The binder covers a mostly helical face of a bacterial LysR family transcriptional regulator, together with a neighbouring loop near the start of the target chain. This surface mixes arginines and glutamates with small and branched hydrophobic residues.

Target sequence: MARPPVTMADASQHLRPQIRILFGSATTLGPGKARVLETIAETGSISATARELGMSYRRCWMLVDSLNRCFCEPVITTATGGANGGGAALTGFGREIIRRYRDIEVKAAHSVRSDIDALCALMTAPED

The binder is a 112-residue nanobody, with this starting sequence: EVQLVESGGGLVQAGGSLRLSCVASGIKLRRSTMAWYRQPPGNERDWVATISGGLKFYADSVKGRFTVSRDNAKNTLYLQMNSLEPEDTATYYCWDYEYLIWGQGTLVTVSS

Backbone model:
Amino acid sequence: MARPPVTMADASQHLRPQIRILFGSATTLGPGKARVLETIAETGSISATARELGMSYRRCWMLVDSLNRCFCEPVITTATGGANGGGAALTGFGREIIRRYRDIEVKAAHSVRSDIDALCALMTAPED
Amino acid sequence: EVQLVESGGGLVQAGGSLRLSCVASGIKLRRSTMAWYRQPPGNERDWVATISGGLKFYADSVKGRFTVSRDNAKNTLYLQMNSLEPEDTATYYCWDYEYLIWGQGTLVTVSS
Repeated sequence: MARPPVTMADASQHLRPQIRILFGSATTLGPGKARVLETIAETGSISATARELGMSYRRCWMLVDSLNRCFCEPVITTATGGANGGGAALTGFGREIIRRYRDIEVKAAHSVRSDIDALCALMTAPED
Repeated sequence: EVQLVESGGGLVQAGGSLRLSCVASGIKLRRSTMAWYRQPPGNERDWVATISGGLKFYADSVKGRFTVSRDNAKNTLYLQMNSLEPEDTATYYCWDYEYLIWGQGTLVTVSS
């Protein structure tokens, strides 16, 4: 027995594209890394960012290191000074990277909104 | 249901100021990426400003004159517009990326 299609109200609340930028197979910038950068901007700390995002300090540090190696300039600076991982801040370049990434997301989602709505009319609600 | 409602538009003389509001219902704004767009008469929507986390970004044409902000307690996004110019005349829309929704828009007219 076929399940009923998702309603338009459900579509507007549940479906959005996720955008991941790849350079070959090794380099990504996506929702997770963008959230790490934004949270560092708010907290000023890799340790606090890891706690807020529910990940280990090591995992968060590895994401930061990966981001700093993906671009021609560092996106995050760190400073030694505290027992809890020191300070961290976005560089001016890092702020520009996030601006560009979020702009890509907004433009992409806007350009495909009607297509997502059409696809949603053919879907059933996910179980969880 | 998720809705965005803009307000605060109106007629203002050049050099003046307005503060636009976008009240959200059905969602919490704290972590959303949100933006202001504007649509000048007879033209397409242009990006104005984005707030994402604690970061704020502006189009070159409005940098230094406009400030985007968010009051999480009131679940409201703001756009403070200072030193308005006739070229700022447009319908202003707020946009929420997570839910892919626009508000209905609020008209700003700047007279010379």

Numbering is sequential along each chain rather than following an antibody scheme, and every replacement is in the binder. All structures and binding changes are computed predictions, not measurements. Each candidate is built on, and compared with, the best design so far. The starting design has no reliably modelled pose.

## Candidate 1: K28T

With K28T in CDR1, predicted binding holds roughly steady. Neither lysine nor threonine gives a dependable pose, so there are no contacts to interpret. The starting design stays.

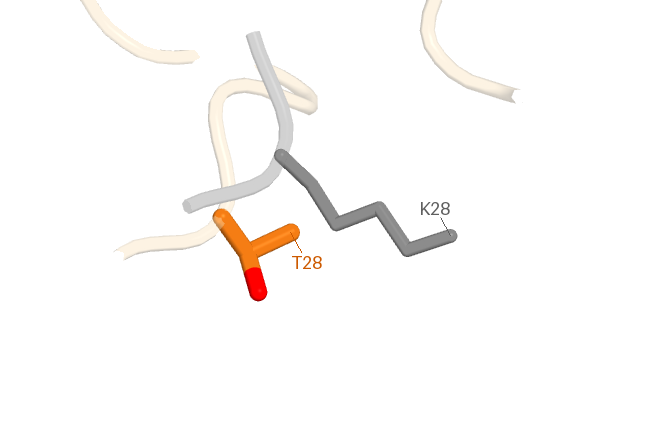
K28T, with the old side chain gray and the new one orange; target residues, blue in these close-ups, are too distant to appear. In every panel, a dashed line is a polar contact in that particular model; the text goes by what most predictions agree on, which may be fewer bonds.

## Candidate 2: R31Y, Y97G, L100W

Once R31Y in CDR1 and Y97G and L100W in CDR3 are introduced, the predicted interaction strengthens greatly. A defined pose appears, with W100 against target P17, I19, A108, A109 and V112, a hydrophobic patch suited to a broad ring. The backbone of Y31 hydrogen-bonds to target R35, while G97 makes no lasting contact. This candidate cannot apportion the credit, and all three replacements carry forward.

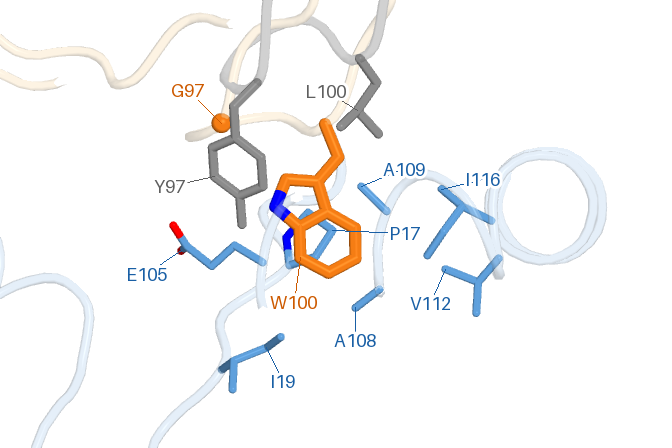
L100W and Y97G, with target P17, I19, A108, A109 and V112.

## Candidate 3: T33Y, G53S, Y99R

The binder with T33Y in CDR1, G53S in CDR2 and Y99R in CDR3 is expected to bind far less avidly, and is set aside. Beforehand, T33 hydrogen-bonds to target R102, G53 grazes target E38 and E42, and Y99 lies against target H14 and R16. Afterwards no reliable pose remains, and no single replacement can be blamed.

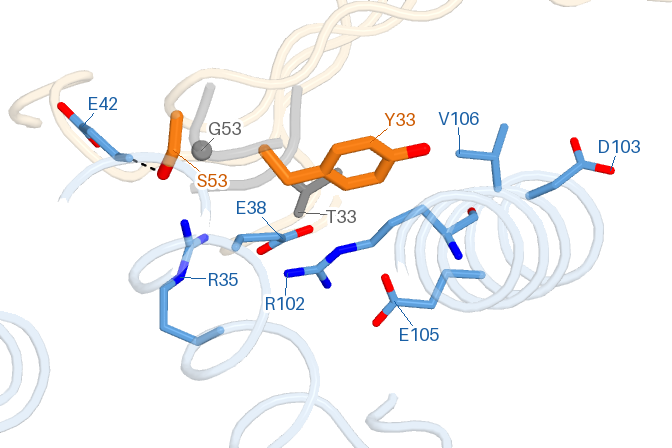
T33Y and G53S, with target E38, E42, R102 and V106.

## Candidate 4: T33Y

Changing CDR1 by T33Y alone loosens the predicted hold. Tyrosine still rests against target R102 but loses threonine's hydrogen bond. The pose shifts, and despite new contacts elsewhere, binder S52 and G54 lose their bonds to target R102 and E42. The ring is probably too bulky to preserve this polar arrangement, and T33 stays.

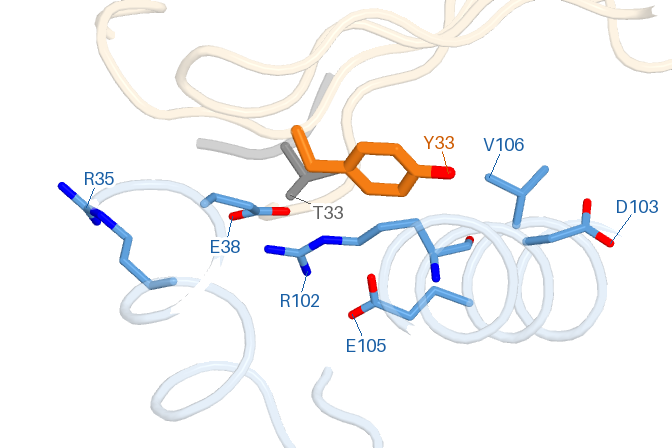
T33Y, with target E38, R102, E105 and V106.

## Candidate 5: S32G, F57L, I101P

With S32G in CDR1, F57L in CDR2 and I101P in CDR3, predicted binding weakens sharply. No credible pose survives. F57 originally packs against target I98 and R99, whereas S32 has no stable contact and I101 only brushes target H14. Losing the aromatic face could matter, as could the backbone effects of glycine and proline. None is kept.

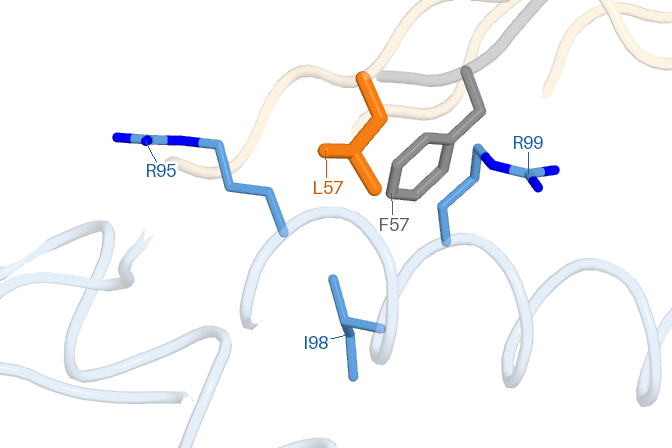
F57L, with target R95, I98 and R99.

## Candidate 6: Y99G

Once Y99G is introduced in CDR3, the modelled interaction weakens. Tyrosine's packing against target H14 and R16 gives way to glancing contacts with target S12 and R113, and the binder shifts. The ring likely helps seat CDR3 on the target loop, so it stays.

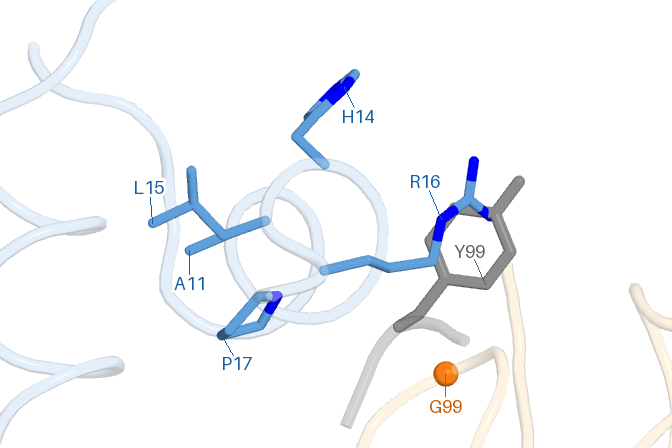
Y99G, with target H14, L15, R16 and P17.

## Candidate 7: Y31T, W95I, W100I

The binder with Y31T in CDR1 and W95I and W100I in CDR3 is predicted to bind much less avidly. W95 spans target E105, V106 and A109, but isoleucine reaches only V106. At binder position 100, coverage shrinks to target A109, and T31 merely skims target R35. The pose moves and binder E98 loses its salt bridge to target R16. Reduced hydrophobic coverage is a plausible cause, though the effects are entangled. All three are dropped.

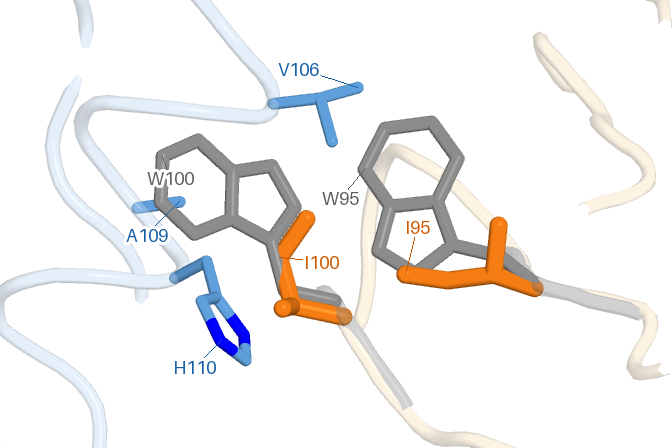
W100I and W95I, with the old binder laid onto the new pose beside target V106, A109 and H110.

## Candidate 8: E98F

The change E98F in CDR3 makes the computed hold looser. Phenylalanine packs against target R16 in place of glutamate's salt bridge, and binder W100 loses touch with target V112. Charge pairing appears to serve this arginine better than a ring does, and E98 remains.

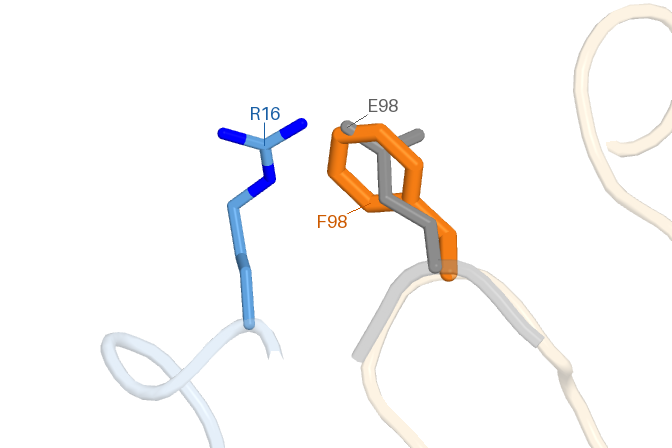
E98F beside target R16.

## Candidate 9: S52W

With S52W in CDR2, predicted binding falls steeply. Serine hydrogen-bonds to both target E38 and R102, while tryptophan yields no dependable pose. It removes the bridging hydroxyl and probably overfills the space, so it is not kept.

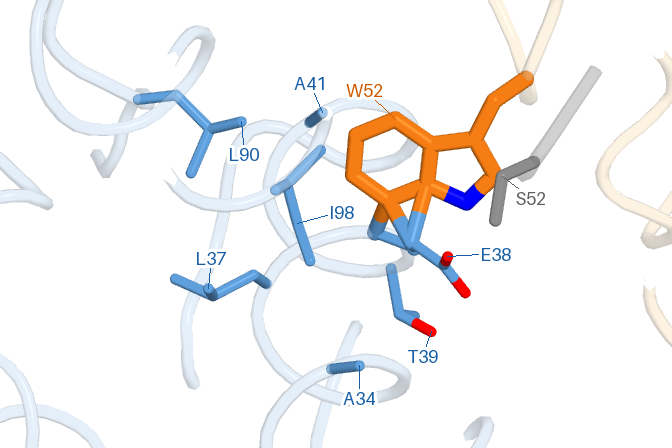
S52W, with target L37, E38, A41 and I98.

## Candidate 10: T33Y, G53K, Y99R

Once T33Y in CDR1, G53K in CDR2 and Y99R in CDR3 are introduced, the predicted interaction weakens. K53 forms salt bridges with target E42 and E52, out of glycine's reach. However, binder positions 33 and 52 lose their hydrogen bonds to target R102. Binder R99 bonds to the backbone of target Q13 but brings positive charge beside target R16. The loss is smaller than in candidate 3, which differs only by serine at 53, suggesting that the salt bridges partly compensate. The set is not adopted.

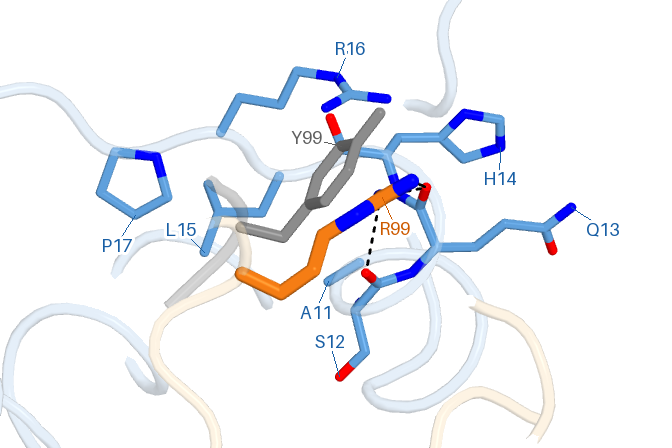
Y99R, with target Q13, H14 and R16.

## Candidate 11: S52T, E98Y, W100Y

The binder with S52T in CDR2 and E98Y and W100Y in CDR3 should, by prediction, bind far less avidly. The original residues bridge target E38 and R102, pair with target R16 and cover the hydrophobic patch, respectively. The variant has no trustworthy pose to show which change matters, and is discarded.

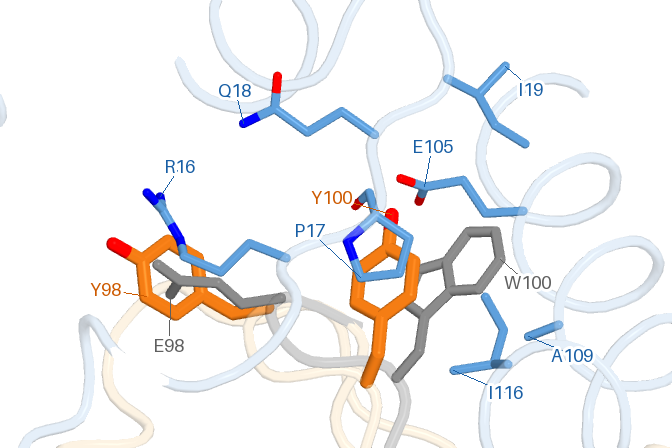
W100Y and E98Y laid onto the earlier design's pose, with target R16, P17, I19 and A109.

## Candidate 12: W100Y

Changing CDR3 by W100Y alone greatly loosens the predicted hold. The defined pose disappears, so this replacement could by itself account for the previous result. Tyrosine is smaller than tryptophan and carries a hydroxyl, probably a poor match for the patch around target I19 and A109. W100 stays.

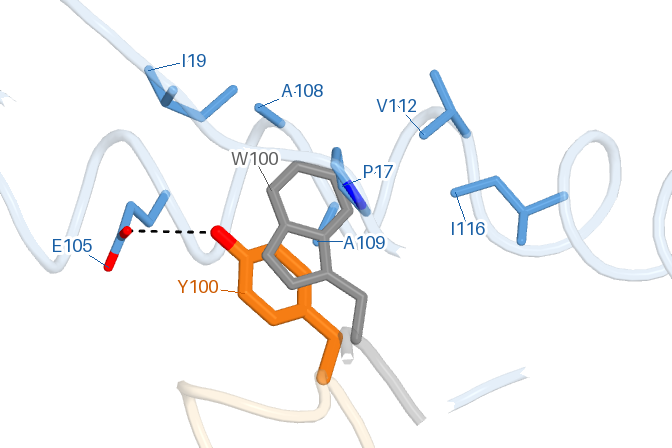
W100Y, with target P17, I19, A108, A109 and V112.

## Candidate 13: S52T

With S52T alone in CDR2, predicted binding improves. Threonine retains serine's hydrogen bonds to target E38 and R102 and also packs against both, presumably through its extra methyl group. Binder Y31 gains a hydrogen bond to target E52, while binder L55 leaves target A41. S52T carries forward, a benefit that candidate 11 conceals.

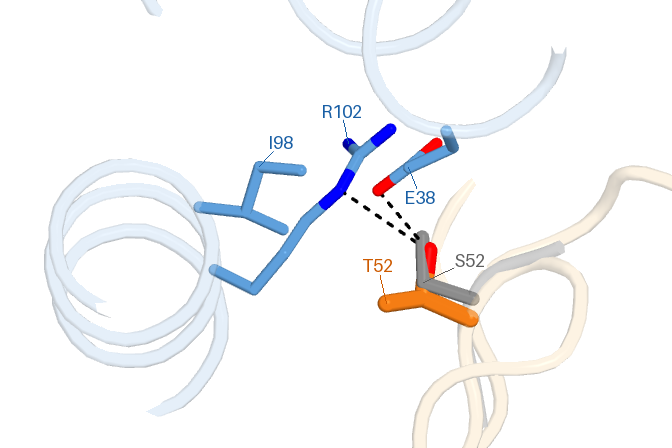
S52T, with target E38, I98 and R102.

## Candidate 14: W100L

Once W100L restores the starting residue in CDR3, the modelled interaction weakens greatly. Leucine touches target R16, P17 and A109 but misses I19, A108 and V112. Together with the tyrosine result, this suggests that the patch needs tryptophan's broad, largely nonpolar surface, and W100 is retained.

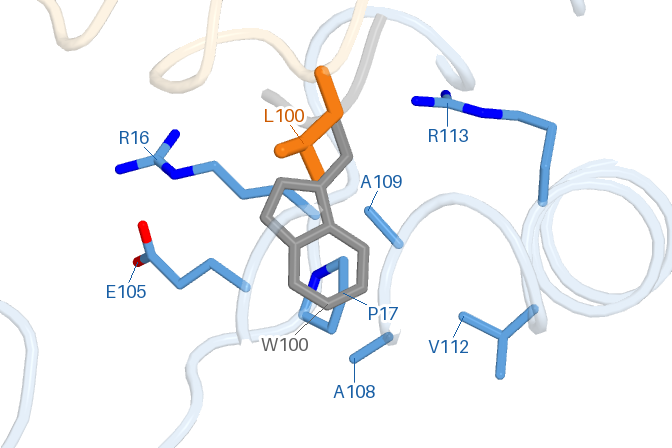
W100L, with target R16, P17, A108, A109 and V112.

## Candidate 15: Y99I

The binder with Y99I in CDR3 is expected to bind less avidly than the best design so far. Both side chains pack against target R16, so the contacts do not explain the loss. A flat ring may lie better along arginine, and Y99 stays.

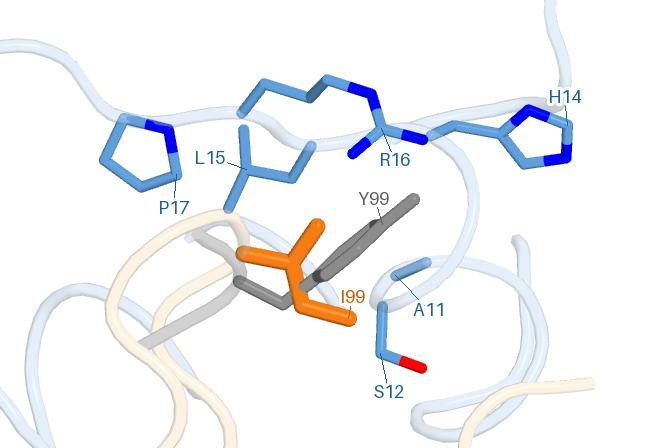
Y99I, with target H14, R16 and P17.

## Candidate 16: A35V

The change A35V in CDR1 makes the predicted hold tighter. Alanine scarcely reaches target V106, whereas valine packs against it, likely filling a small hydrophobic gap. Binder L55 regains target A41, although binder Y37 loses its hydrogen bond to the backbone of target V106. A35V carries forward.

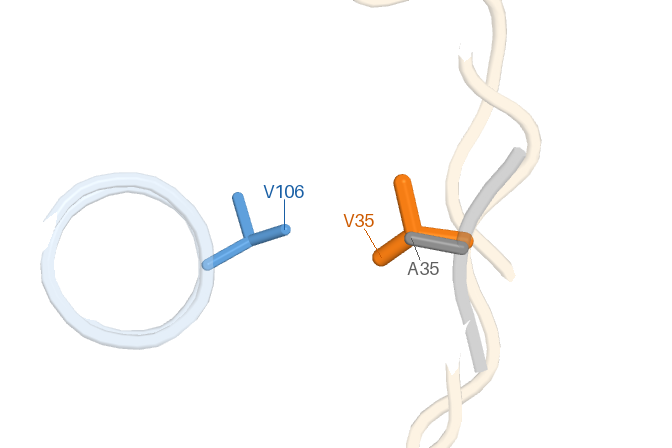
A35V beside target V106.

## Candidate 17: K28T, T33Y, E98F

With K28T and T33Y in CDR1 and E98F in CDR3, predicted binding weakens markedly. Binder position 28 still has no steady contact. Y33 and F98 trade a hydrogen bond to target R102 and a salt bridge to target R16 for packing. In the shifted pose, Y33 meets target V106 while binder V35 and Y37 lose it, and T52 loses its bond to target R102. This fits the earlier single replacements, and none is kept.

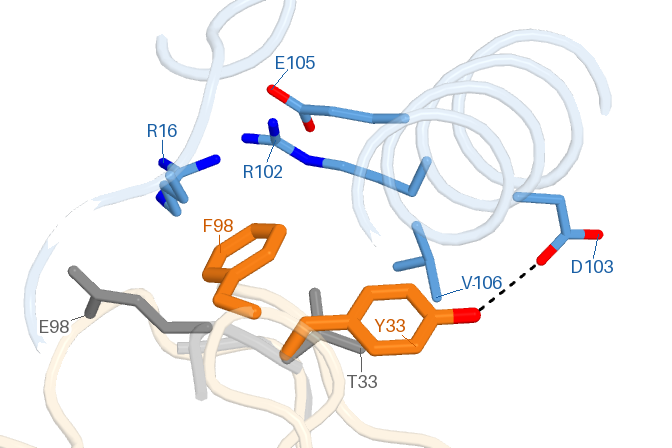
E98F and T33Y, with the old binder laid onto the new pose beside target R16, R102 and V106.

## Candidate 18: T33Y

Once T33Y alone is introduced into CDR1 of the best design so far, the predicted interaction weakens greatly. Tyrosine gains a hydrogen bond to target E105, but binder positions 33 and 52 both lose theirs to target R102, and binder W95 no longer packs against target E105. The new bond apparently cannot repay that disruption, so T33 stays.

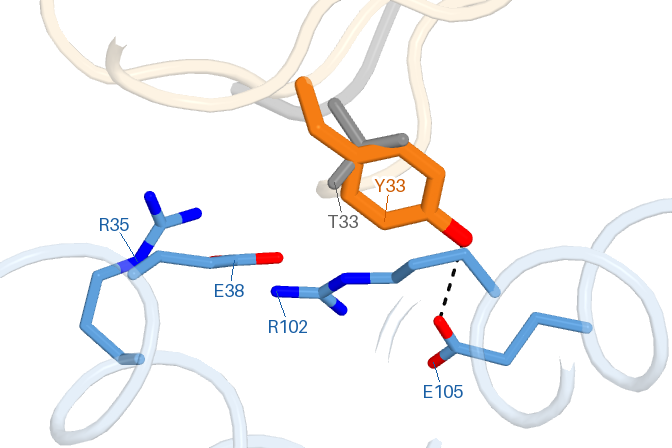
T33Y, with target R35, E38, R102 and E105.

## What the predictions favor

The best design overall is candidate 16, which combines R31Y, A35V, S52T, Y97G and L100W. It has a confidently modelled interface and is predicted to bind far better than the start.

Its sequence: EVQLVESGGGLVQAGGSLRLSCVASGIKLRYSTMVWYRQPPGNERDWVATITGGLKFYADSVKGRFTVSRDNAKNTLYLQMNSLEPEDTATYYCWDGEYWIWGQGTLVTVSS

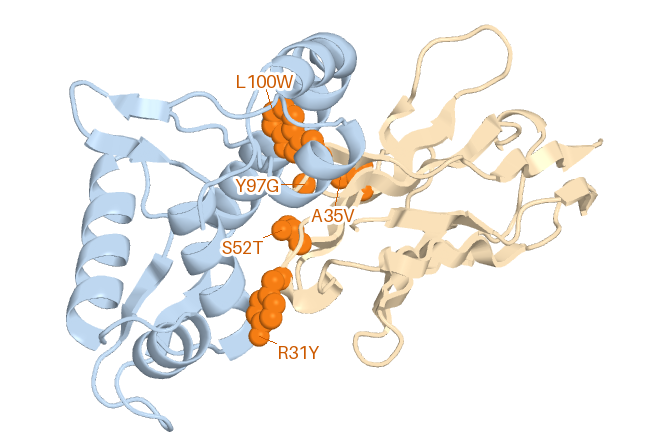
The whole final complex, with the target pale blue, the binder pale orange and side chains that differ from the start as orange spheres.

The predictions favor tryptophan at binder position 100, over target P17, I19, A108 and A109. Beside it, they favor glutamate at 98 to pair with target R16 and tyrosine at 99 to lie against that arginine. Around target R102 they favor small hydroxyl-bearing side chains, with threonine at binder positions 33 and 52, the latter also bonding to target E38. Valine at binder position 35 suits target V106.

Binder W95 covers target E105, V106 and A109, while L55 and F57 flank target I98. Framework residues Y37, R45 and W102 gather around target H110, and binder R30 pairs with target E52. None of these is tested alone, nor are R31Y and Y97G, so their individual worth is uncertain.

The predictions disfavor bulky rings at binder positions 33 and 52, smaller side chains at 99 and 100, and giving up the negative charge at 98. Both single replacements that improve predicted binding add only a carbon or two where the binder already meets the target.